An arginine projects from a helix in the middle of the site studied here, with leucines around it and a short strand nearby. The target was the energy transducer TonB from Parashewanella hymeniacidonis, possibly a single domain of it, and the binder was a nanobody. All structures and outcomes below came from computational prediction, and none was measured at the bench.

Target sequence: MPINAAGKFNQYWITEKDQQNTILTLKQRNLLQKHSVKVVATYLVDSNGNVYDVKITESNGEGLFAEKVKLSLQRRVYKPAKTNPNRQPVYNRSQAEFAINKK

Starting nanobody: QVQLQESGGGLVQAGGSLRLSCAASRSFNRKVSRNWYRQPPGMQRELVATIYSDDTTEYADSVKGRFTISRDRARNTVYLQMNSLKPEDTGVYYCNAFIATSSNFRFEEYWGQGTQVTVSS

A model of the two together, with the target as the first chain:
């Protein structure tokens, strides 16, 4: 029943609630001082706009950021876009980037 | 924009004490940590102590029981009380603030210019 959004995610679902835990451990902060961290995840948005099936598929974060991304996505809530009156469940792929802003 | 200024460094004999201060030019957001780093001669900068927004603290193993980080919120100042100093504590001590921004997982750091601590035998 769920389909792959295939780059058209915003035609199906729009972010309604997005909570992010911004507290980092010392190890996470030390890694960010060396380079930015990118985490790629896939997940399901169900017909109620809730996130399931979160899988981390890529990361250069040595495993330090995977749980934070999973929790952030699991807490996210979507509402149906106007172009999605039937509340079609979709799989999505997204990237989170953790970085210390420089000048 | 925030400026951090360290003070209190100097020369001290082994076994002695120093108290470092780090004043911030304004107060910070709730999700900030205030930190002390040190850079020994010829080595990489290392984290020494952290105080989080809820006043919990964290220390490097090498300084536990000897160093204490504390805060005066009214003066926007953090302190590092350094007791039982050893020659290996010699280095430049930097204060730091680590702040989450409103952007998706973006962070800002602010650094002081550093204060020299030298512990002689």
């Amino acid at each position: 029943m769920p389909i792959n959004a295939a780059g058209k995610f915003n035609q199906y679902w729009i972010t309604e609630k997005d909570q992010q835990n911004t507290i980092l451990t010392l190890k996470q902060r030390n890694l960010l001082q060396k380079h930015s961290v990118k985490v790629v995840a896939t997940y399901l948005v169900d017909s109620n706009g809730n996130v399931y099936d979160v899988k981390i598929t890529e990361s250069n974060g040595e495993g330090l950021f995977a749980e934070k991304v999973k929790l952030s996505l699991q807490r996210r809530v979507y509402k149906p876009a106007k172009t999605n009156p039937n509340r079609q469940p979709v799989y999505n792929r997204s990237q989170a980037e953790f970085a210390i802003n420089k000048k | 924009q925030v400026q951090l200024q360290e003070s209190g460094g100097g020369l001290v004999q082994a076994g002695g004490s120093l108290r470092l201060s780090c004043a911030a030019s304004r107060s910070f957001n709730r999700k900030v940590s205030r930190n002390w780093y040190r850079q020994p001669p010829g080595m990489q900068r290392e984290l020494v102590a952290t105080i989080y927004s809820d006043d919990t603290t964290e220390y490097a193993d090498s300084v536990k029981g000897r160093f204490t980080i504390s805060r005066d919120r009214a003066r926007n100042t953090v302190y590092l009380q350094m007791n039982s100093l050893k020659p290996e504590d010699t280095g430049v001590y930097y204060c730091n603030a680590f702040i989450a921004t409103s952007s998706n997982f973006r962070f800002e750091e602010y650094w002081g210019q550093g204060t020299q601590v030298t512990v002689s035998s």

Residues are numbered sequentially along each chain, without an antibody numbering scheme. In the starting model, the target's Arg29 formed hydrogen bonds with the binder's Ser33, Asn35 and Tyr52. The binder's CDR3 loop ran alongside the target's strand, pairing backbone to backbone through Phe105 and Phe107. Each mutant was built from, and compared with, the best design up to that point, called the template. Mutations always refer to the binder.

## Mutant 1: R106N

R106N, in CDR3, was predicted to bind much more weakly. Arg106 had lain across the target's Glu97, Ala99 and Asn101, forming a salt bridge with Glu97. The mutant could not be placed reliably, so the cause remained uncertain, although asparagine offers neither the reach nor the charge of arginine.

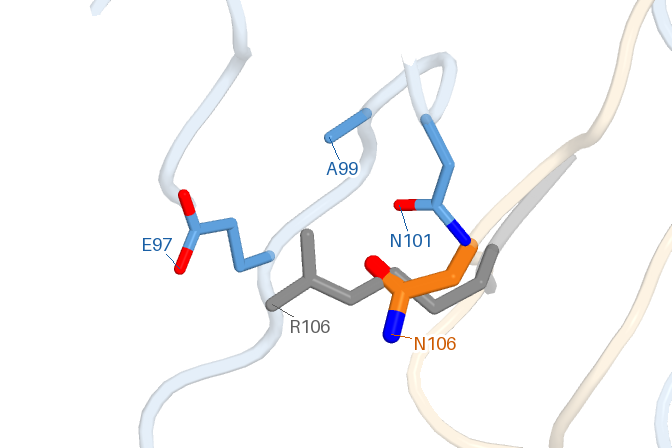
R106N near the target's Glu97, Ala99 and Asn101, with the old side chain gray, the new one orange and target residues blue. In every panel, a dashed line is a polar contact in that particular model; the text counts only contacts that most of the models share.

## Mutant 2: S33R, E108M and E109D

Together, S33R, E108M and E109D were expected to hurt badly, and gave no dependable complex. In CDR1, Ser33 had hydrogen-bonded to the target's Arg29. In CDR3, Glu109 had bonded to the target's Gln33 and touched Ile100, while Glu108 only grazed Asn101. Charge repulsion at Arg29 or the shorter reach of aspartate could have been responsible.

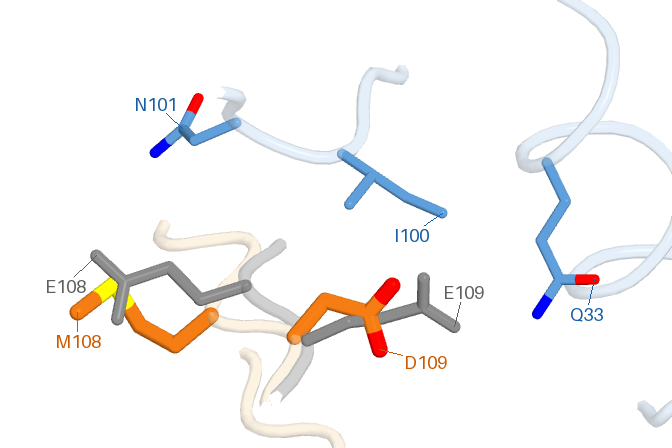
E109D and E108M laid onto the earlier pose, with the target's Gln33, Ile100 and Asn101.

## Mutant 3: F107W

F107W left predicted binding about the same. Phe107 had rested against the target's Thr22, Leu24, Leu32 and Ile100. Tryptophan kept the leucines and the backbone pairing, exchanged Ile100 for the target's Phe98, and hydrogen-bonded to the Thr22 backbone. Gains and losses apparently balanced, and the template kept phenylalanine.

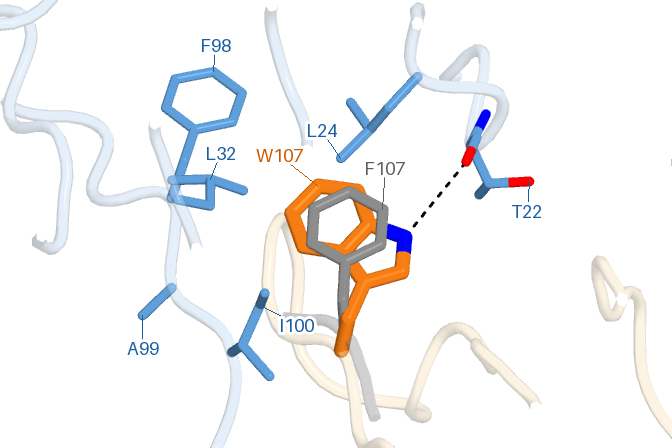
F107W among the target's Thr22, Leu24, Leu32, Phe98 and Ile100.

## Mutant 4: F105W

With F105W, the nanobody was predicted to bind more tightly. Phe105 had touched the target's Gln20, Lys68, Ala96 and Phe98. Tryptophan gave up Ala96 in this model but extended to Asn21, Thr22 and Ser72, preserving the backbone bond to Ala99. Its broader ring probably filled the space between loop, helix and strand more fully. This mutant became the template.

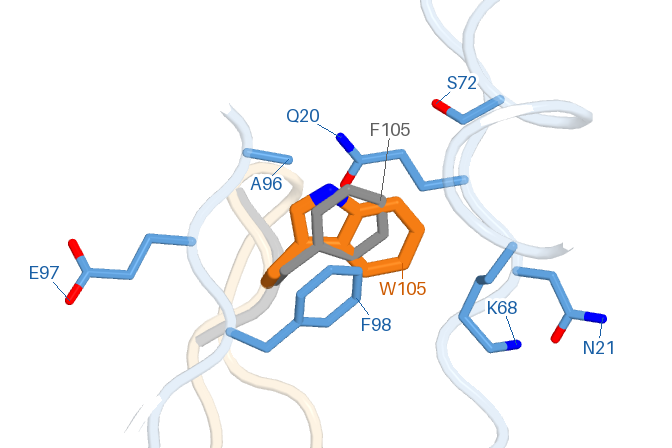
F105W with the target's Gln20, Asn21, Lys68, Ser72 and Phe98.

## Mutant 5: F98L

F98L, in CDR3, was expected to hurt. The binder's Phe98 had contacted the target's Leu24, Arg29 and Ile100. Leucine no longer reached Leu24, and the binder's Phe107 also lost the target's Leu32. Greasiness alone seemed insufficient in a spot where a flat ring could span hydrophobic residues and lie against an arginine.

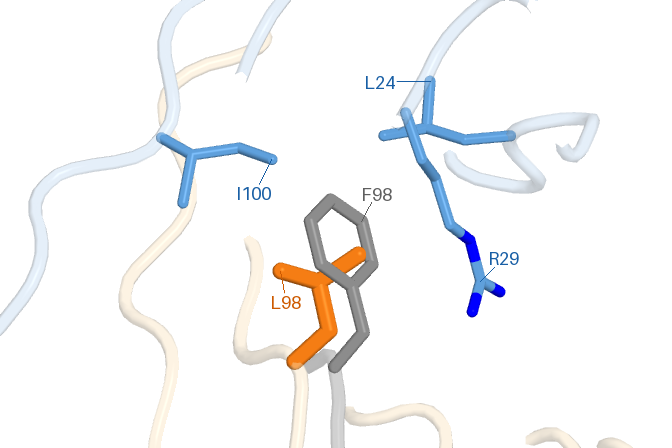
F98L beside the target's Leu24, Arg29 and Ile100.

## Mutant 6: E58Y, S103R and F107L

Far weaker binding was predicted for E58Y, S103R and F107L combined, and no trustworthy arrangement emerged. Glu58, in CDR2, had touched the target's Thr25 and Leu26 and bonded to the Leu26 backbone, while the Ser103 backbone had bonded to the target's Gln20. Losing the acid or shrinking the Phe107 ring may have mattered, but the effects could not be separated.

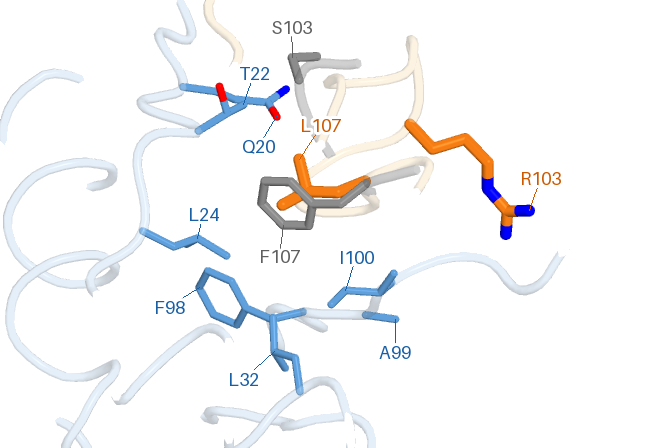
F107L and S103R with the target's Gln20, Thr22, Leu24, Leu32 and Ile100.

## Mutant 7: T101I

T101I, in CDR3, was expected to make little difference. Threonine had only brushed the target's Asn101, and isoleucine made fuller contact, while the binder's Glu58 lost its bond to the target's Leu26 backbone. Extra hydrophobic surface against a polar residue seemed to offer little, and the mutation was not retained.

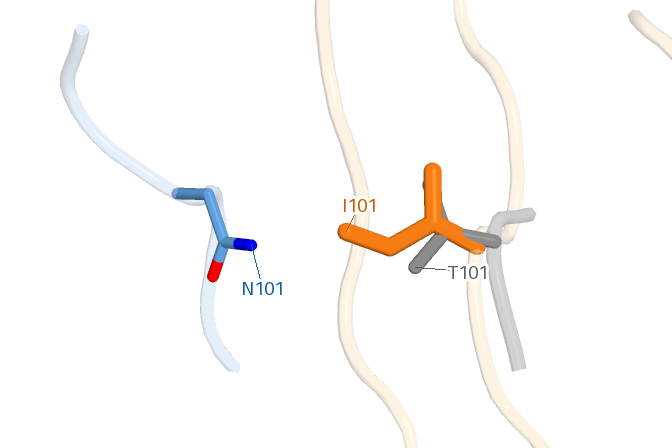
T101I next to the target's Asn101.

## Mutant 8: Y52H

Y52H, in CDR2, was expected to help. Tyr52 had touched the target's Ile23 and hydrogen-bonded to Arg29 and the Leu24 backbone. Histidine kept only the Ile23 contact, and the binder's Ser33 also lost its bond to Arg29. The contacts therefore did not explain the gain, though a smaller ring may have fitted more easily. The template now carried His52 and Trp105.

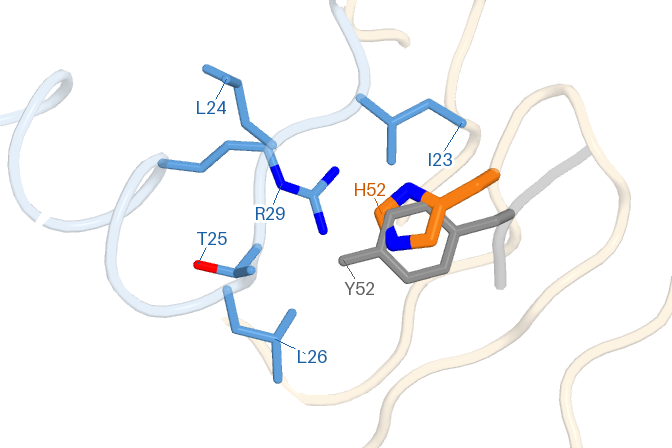
Y52H with the target's Ile23, Leu24 and Arg29.

## Mutant 9: A100Q

A100Q, in CDR3, was predicted to weaken binding sharply. Both alanine and glutamine touched the target's Thr22, so the contacts gave no clear reason. Possibly the position had little room for a long polar side chain that found no new partner.

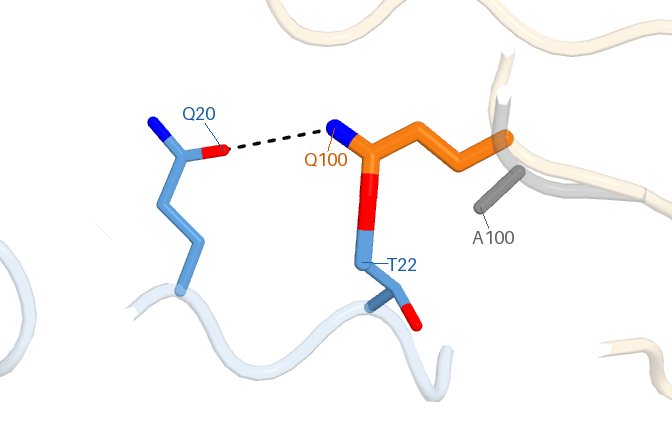
A100Q near the target's Gln20 and Thr22.

## Mutant 10: H52V, F98Q and N104Y

The combination of H52V, F98Q and N104Y was expected to hurt severely, and its placement was unresolved. It altered the residue beside the target's Ile23, removed the ring facing Leu24, Arg29 and Ile100, and replaced the asparagine bonded to Gln20. F98L made the missing ring a plausible suspect without establishing its role.

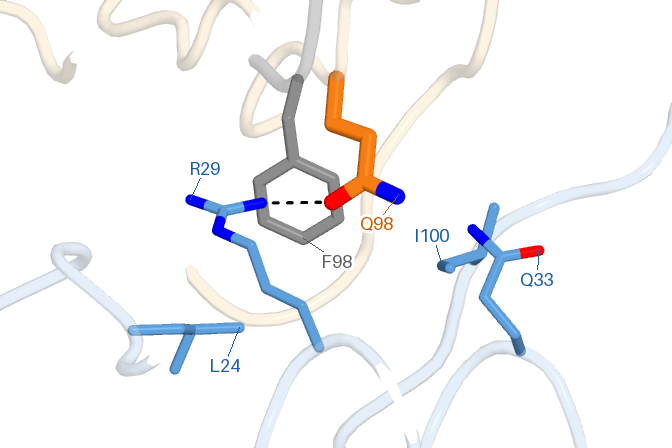
F98Q with the target's Leu24, Arg29, Gln33 and Ile100.

## Mutant 11: W105N

The W105N mutant was predicted to bind more weakly. Asparagine preserved the backbone bond to the target's Ala99 and touched Glu97 and Phe98, but lost Gln20, Thr22, Lys68, Ser72 and Ala96. The binder's Asn104 also lost its bond to Gln20. Together with F105W, this suggested that broad side-chain coverage mattered here beyond the backbone pairing.

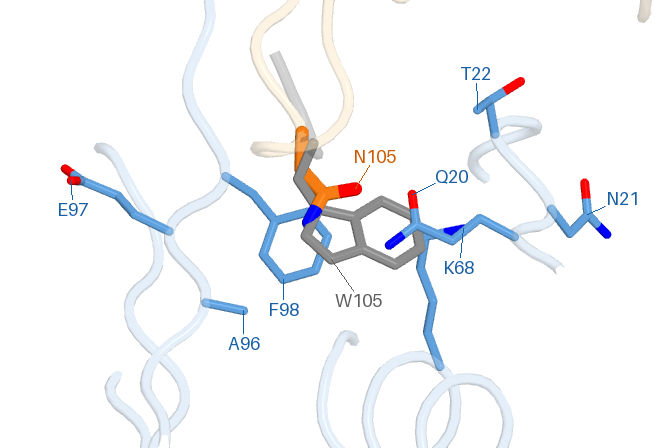
W105N with the target's Gln20, Thr22, Lys68, Glu97 and Phe98.

## Mutant 12: F107Y

F107Y was expected to hurt. Tyrosine retained the backbone pairing and the contacts with the target's Leu24, Leu32 and Ile100, and added a hydrogen bond to the Thr22 backbone. However, the binder's Trp105 lost Thr22. As with F107W, the new bond brought no net benefit, perhaps in this case because a hydroxyl was costly to bury or disturbed its neighbour.

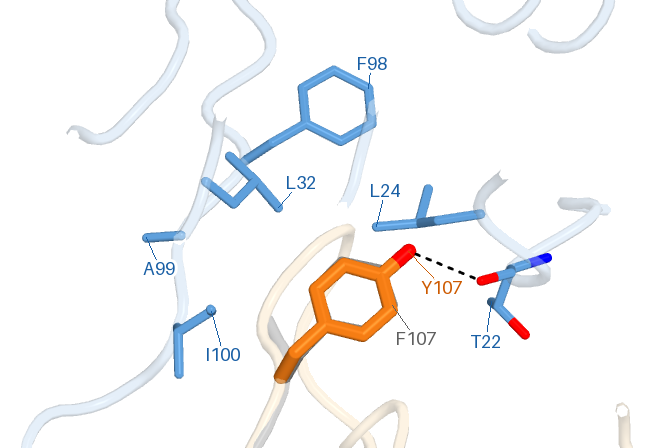
F107Y among the target's Thr22, Leu24, Leu32 and Ile100.

## Mutant 13: R106L

Weaker binding was predicted for R106L. Leucine lay against the target's Ala99 and Asn101 but lost the arginine's hold on Glu97, including the salt bridge and a hydrogen bond to its backbone. Considered with R106N, this pointed to a preference for a side chain both long and polar.

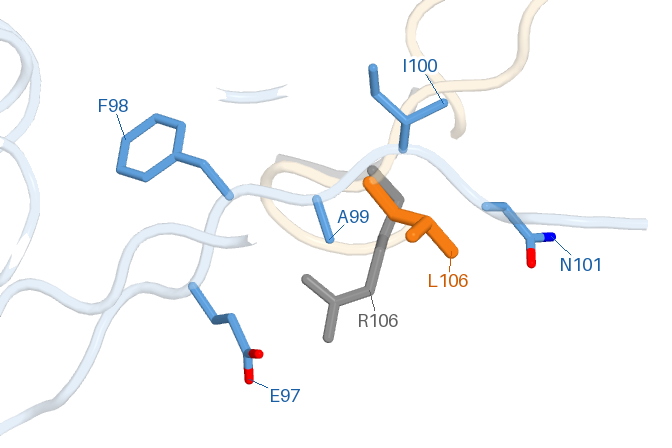
R106L beside the target's Glu97, Ala99 and Asn101.

## Mutant 14: N35S

N35S, in CDR1, was expected neither to help nor to hurt appreciably. Serine preserved the hydrogen bond to the target's Arg29, suggesting that either small polar residue could serve. Other changes were mixed: the binder's Glu109, for example, gained a salt bridge to Arg29 but lost the target's Ile100. Asparagine stayed in the template.

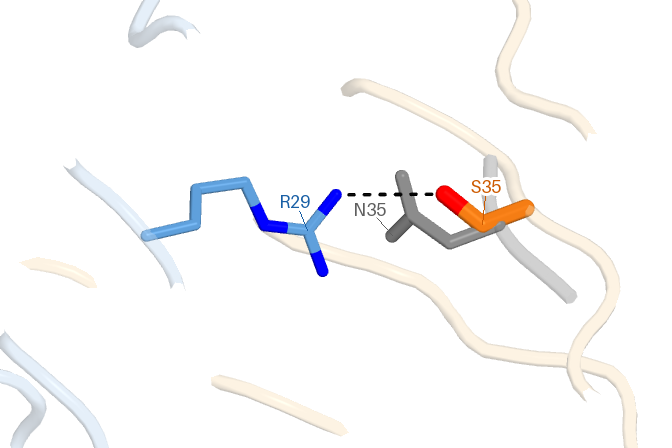
N35S facing the target's Arg29.

## Mutant 15: F98D

F98D was predicted to bind far more weakly and yielded no credible complex. An acid near the target's Arg29 might seem attractive, but the phenylalanine had also covered Leu24 and Ile100. Placing a short, charged group against that hydrophobic surface was probably too costly.

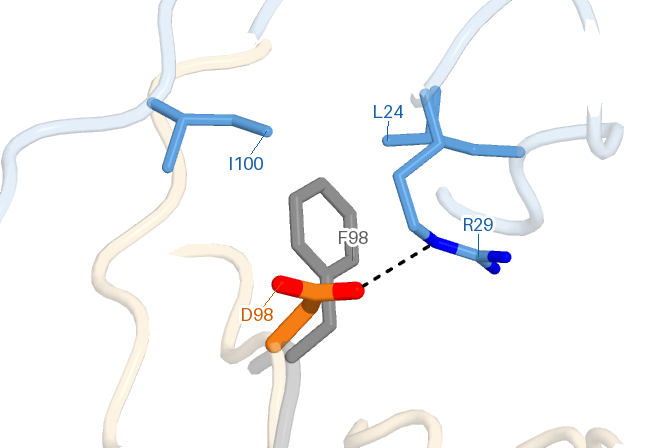
F98D with the target's Leu24, Arg29 and Ile100.

## Mutant 16: N29F, T50M and R106Q

Tighter binding was predicted for N29F, T50M and R106Q together. Binder position 29, in CDR1, made no lasting target contact before or after. In CDR2, Met50 gave up the threonine's hydrogen bond to the target's Arg29 but still touched Arg29 and Leu26, and added Thr25. Gln106 lost the salt bridge to the target's Glu97 while keeping the bond to its backbone. The binder's Phe107 exchanged the target's Ile100 for Thr22.

No single mutation could be credited, but the salt bridge was evidently dispensable in this setting. All three entered the template.

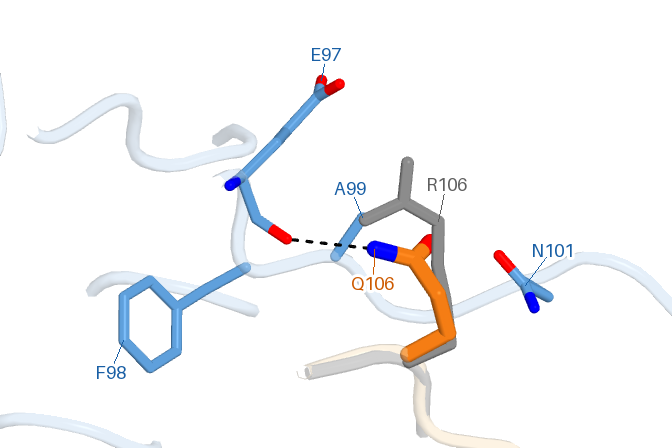
R106Q beside the target's Glu97, Phe98, Ala99 and Asn101.

## Mutant 17: M50K, F98Q and Q106L

M50K, F98Q and Q106L were jointly expected to hurt greatly, with no reliable docking. Lysine introduced a positive charge where methionine had touched the target's Arg29, glutamine replaced the ring against Leu24 and Ile100, and leucine could not donate a side-chain hydrogen bond to Glu97. Any of these might have contributed.

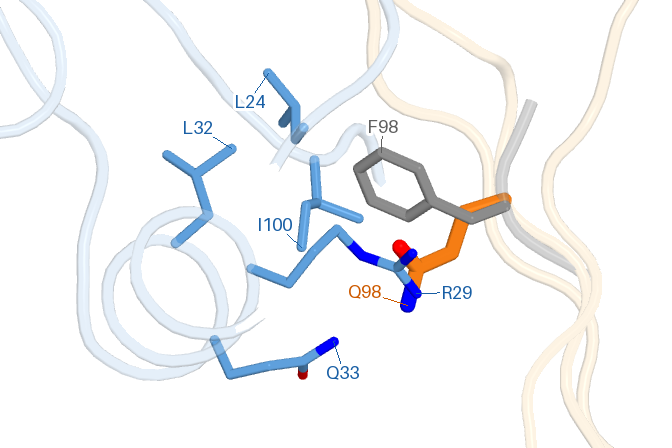
F98Q laid onto the earlier pose, with the target's Leu24, Arg29, Leu32 and Ile100.

## Mutant 18: N35K

For N35K, binding was predicted to be much weaker, and the nanobody's position was left uncertain. Asparagine, like serine, had hydrogen-bonded to the target's Arg29. Lysine is longer, positively charged and unable to accept such a bond, so it probably crowded and repelled the arginine.

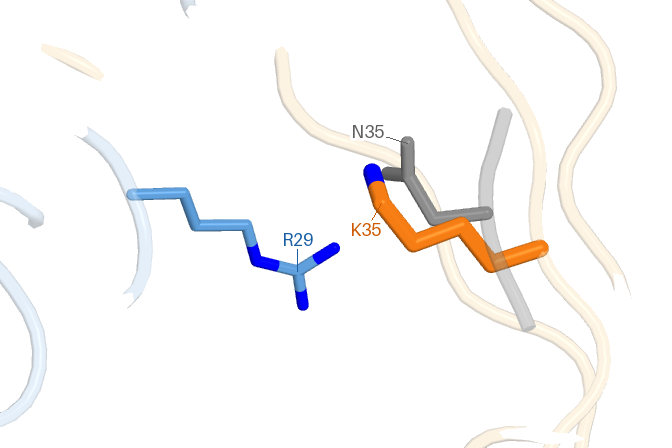
N35K facing the target's Arg29.

## Mutant 19: E58F

E58F was expected to hurt considerably. Glutamate had touched the target's Thr25 and Leu26 and bonded to the Leu26 backbone, whereas phenylalanine only skimmed Leu26. The binder's Met50 lost the target's Thr25 and Arg29, and Asn104 lost its bond to Gln20. New contacts by Trp105 and Phe107 did not compensate, suggesting that the glutamate had helped to seat this edge of the binder.

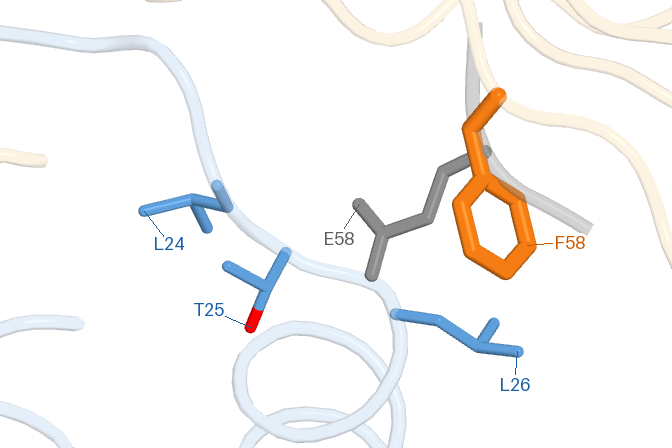
E58F near the target's Leu24, Thr25 and Leu26.

## The final design

The best design was mutant 16, which differed from the start by N29F, T50M, Y52H, F105W and R106Q. Its interface was modelled with confidence, and it was predicted to bind much more tightly than the starting nanobody.

Final sequence: QVQLQESGGGLVQAGGSLRLSCAASRSFFRKVSRNWYRQPPGMQRELVAMIHSDDTTEYADSVKGRFTISRDRARNTVYLQMNSLKPEDTGVYYCNAFIATSSNWQFEEYWGQGTQVTVSS

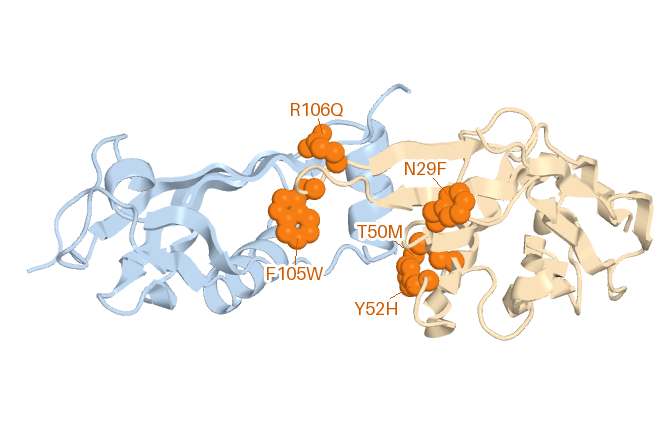
The final complex, with the target pale blue, the binder pale orange and side chains that differ from the start as orange spheres.

## What the target favored

The predictions favored a CDR3 paired with the backbone of the target's Ala99 and Asn101 and supported by aromatic side chains. Binder position 105 did best with tryptophan, and position 98 with phenylalanine against the target's Leu24, Arg29 and Ile100. Position 107 suited phenylalanine and, in the starting design, tolerated tryptophan. Position 106 appeared to need a long polar residue, arginine or glutamine, able to reach the target's Glu97.

Around the target's Arg29 and Leu26, the models favored a small polar residue at binder position 35, histidine over tyrosine at 52, and glutamate at 58. Methionine at 50 belonged to the best design, although its own contribution was never isolated.

The changes to avoid, on these predictions, were loss of the rings at binder positions 98 and 105, glutamine in place of Ala100, asparagine or leucine at 106, tyrosine at 107, phenylalanine at 58, and a positive charge facing the target's Arg29.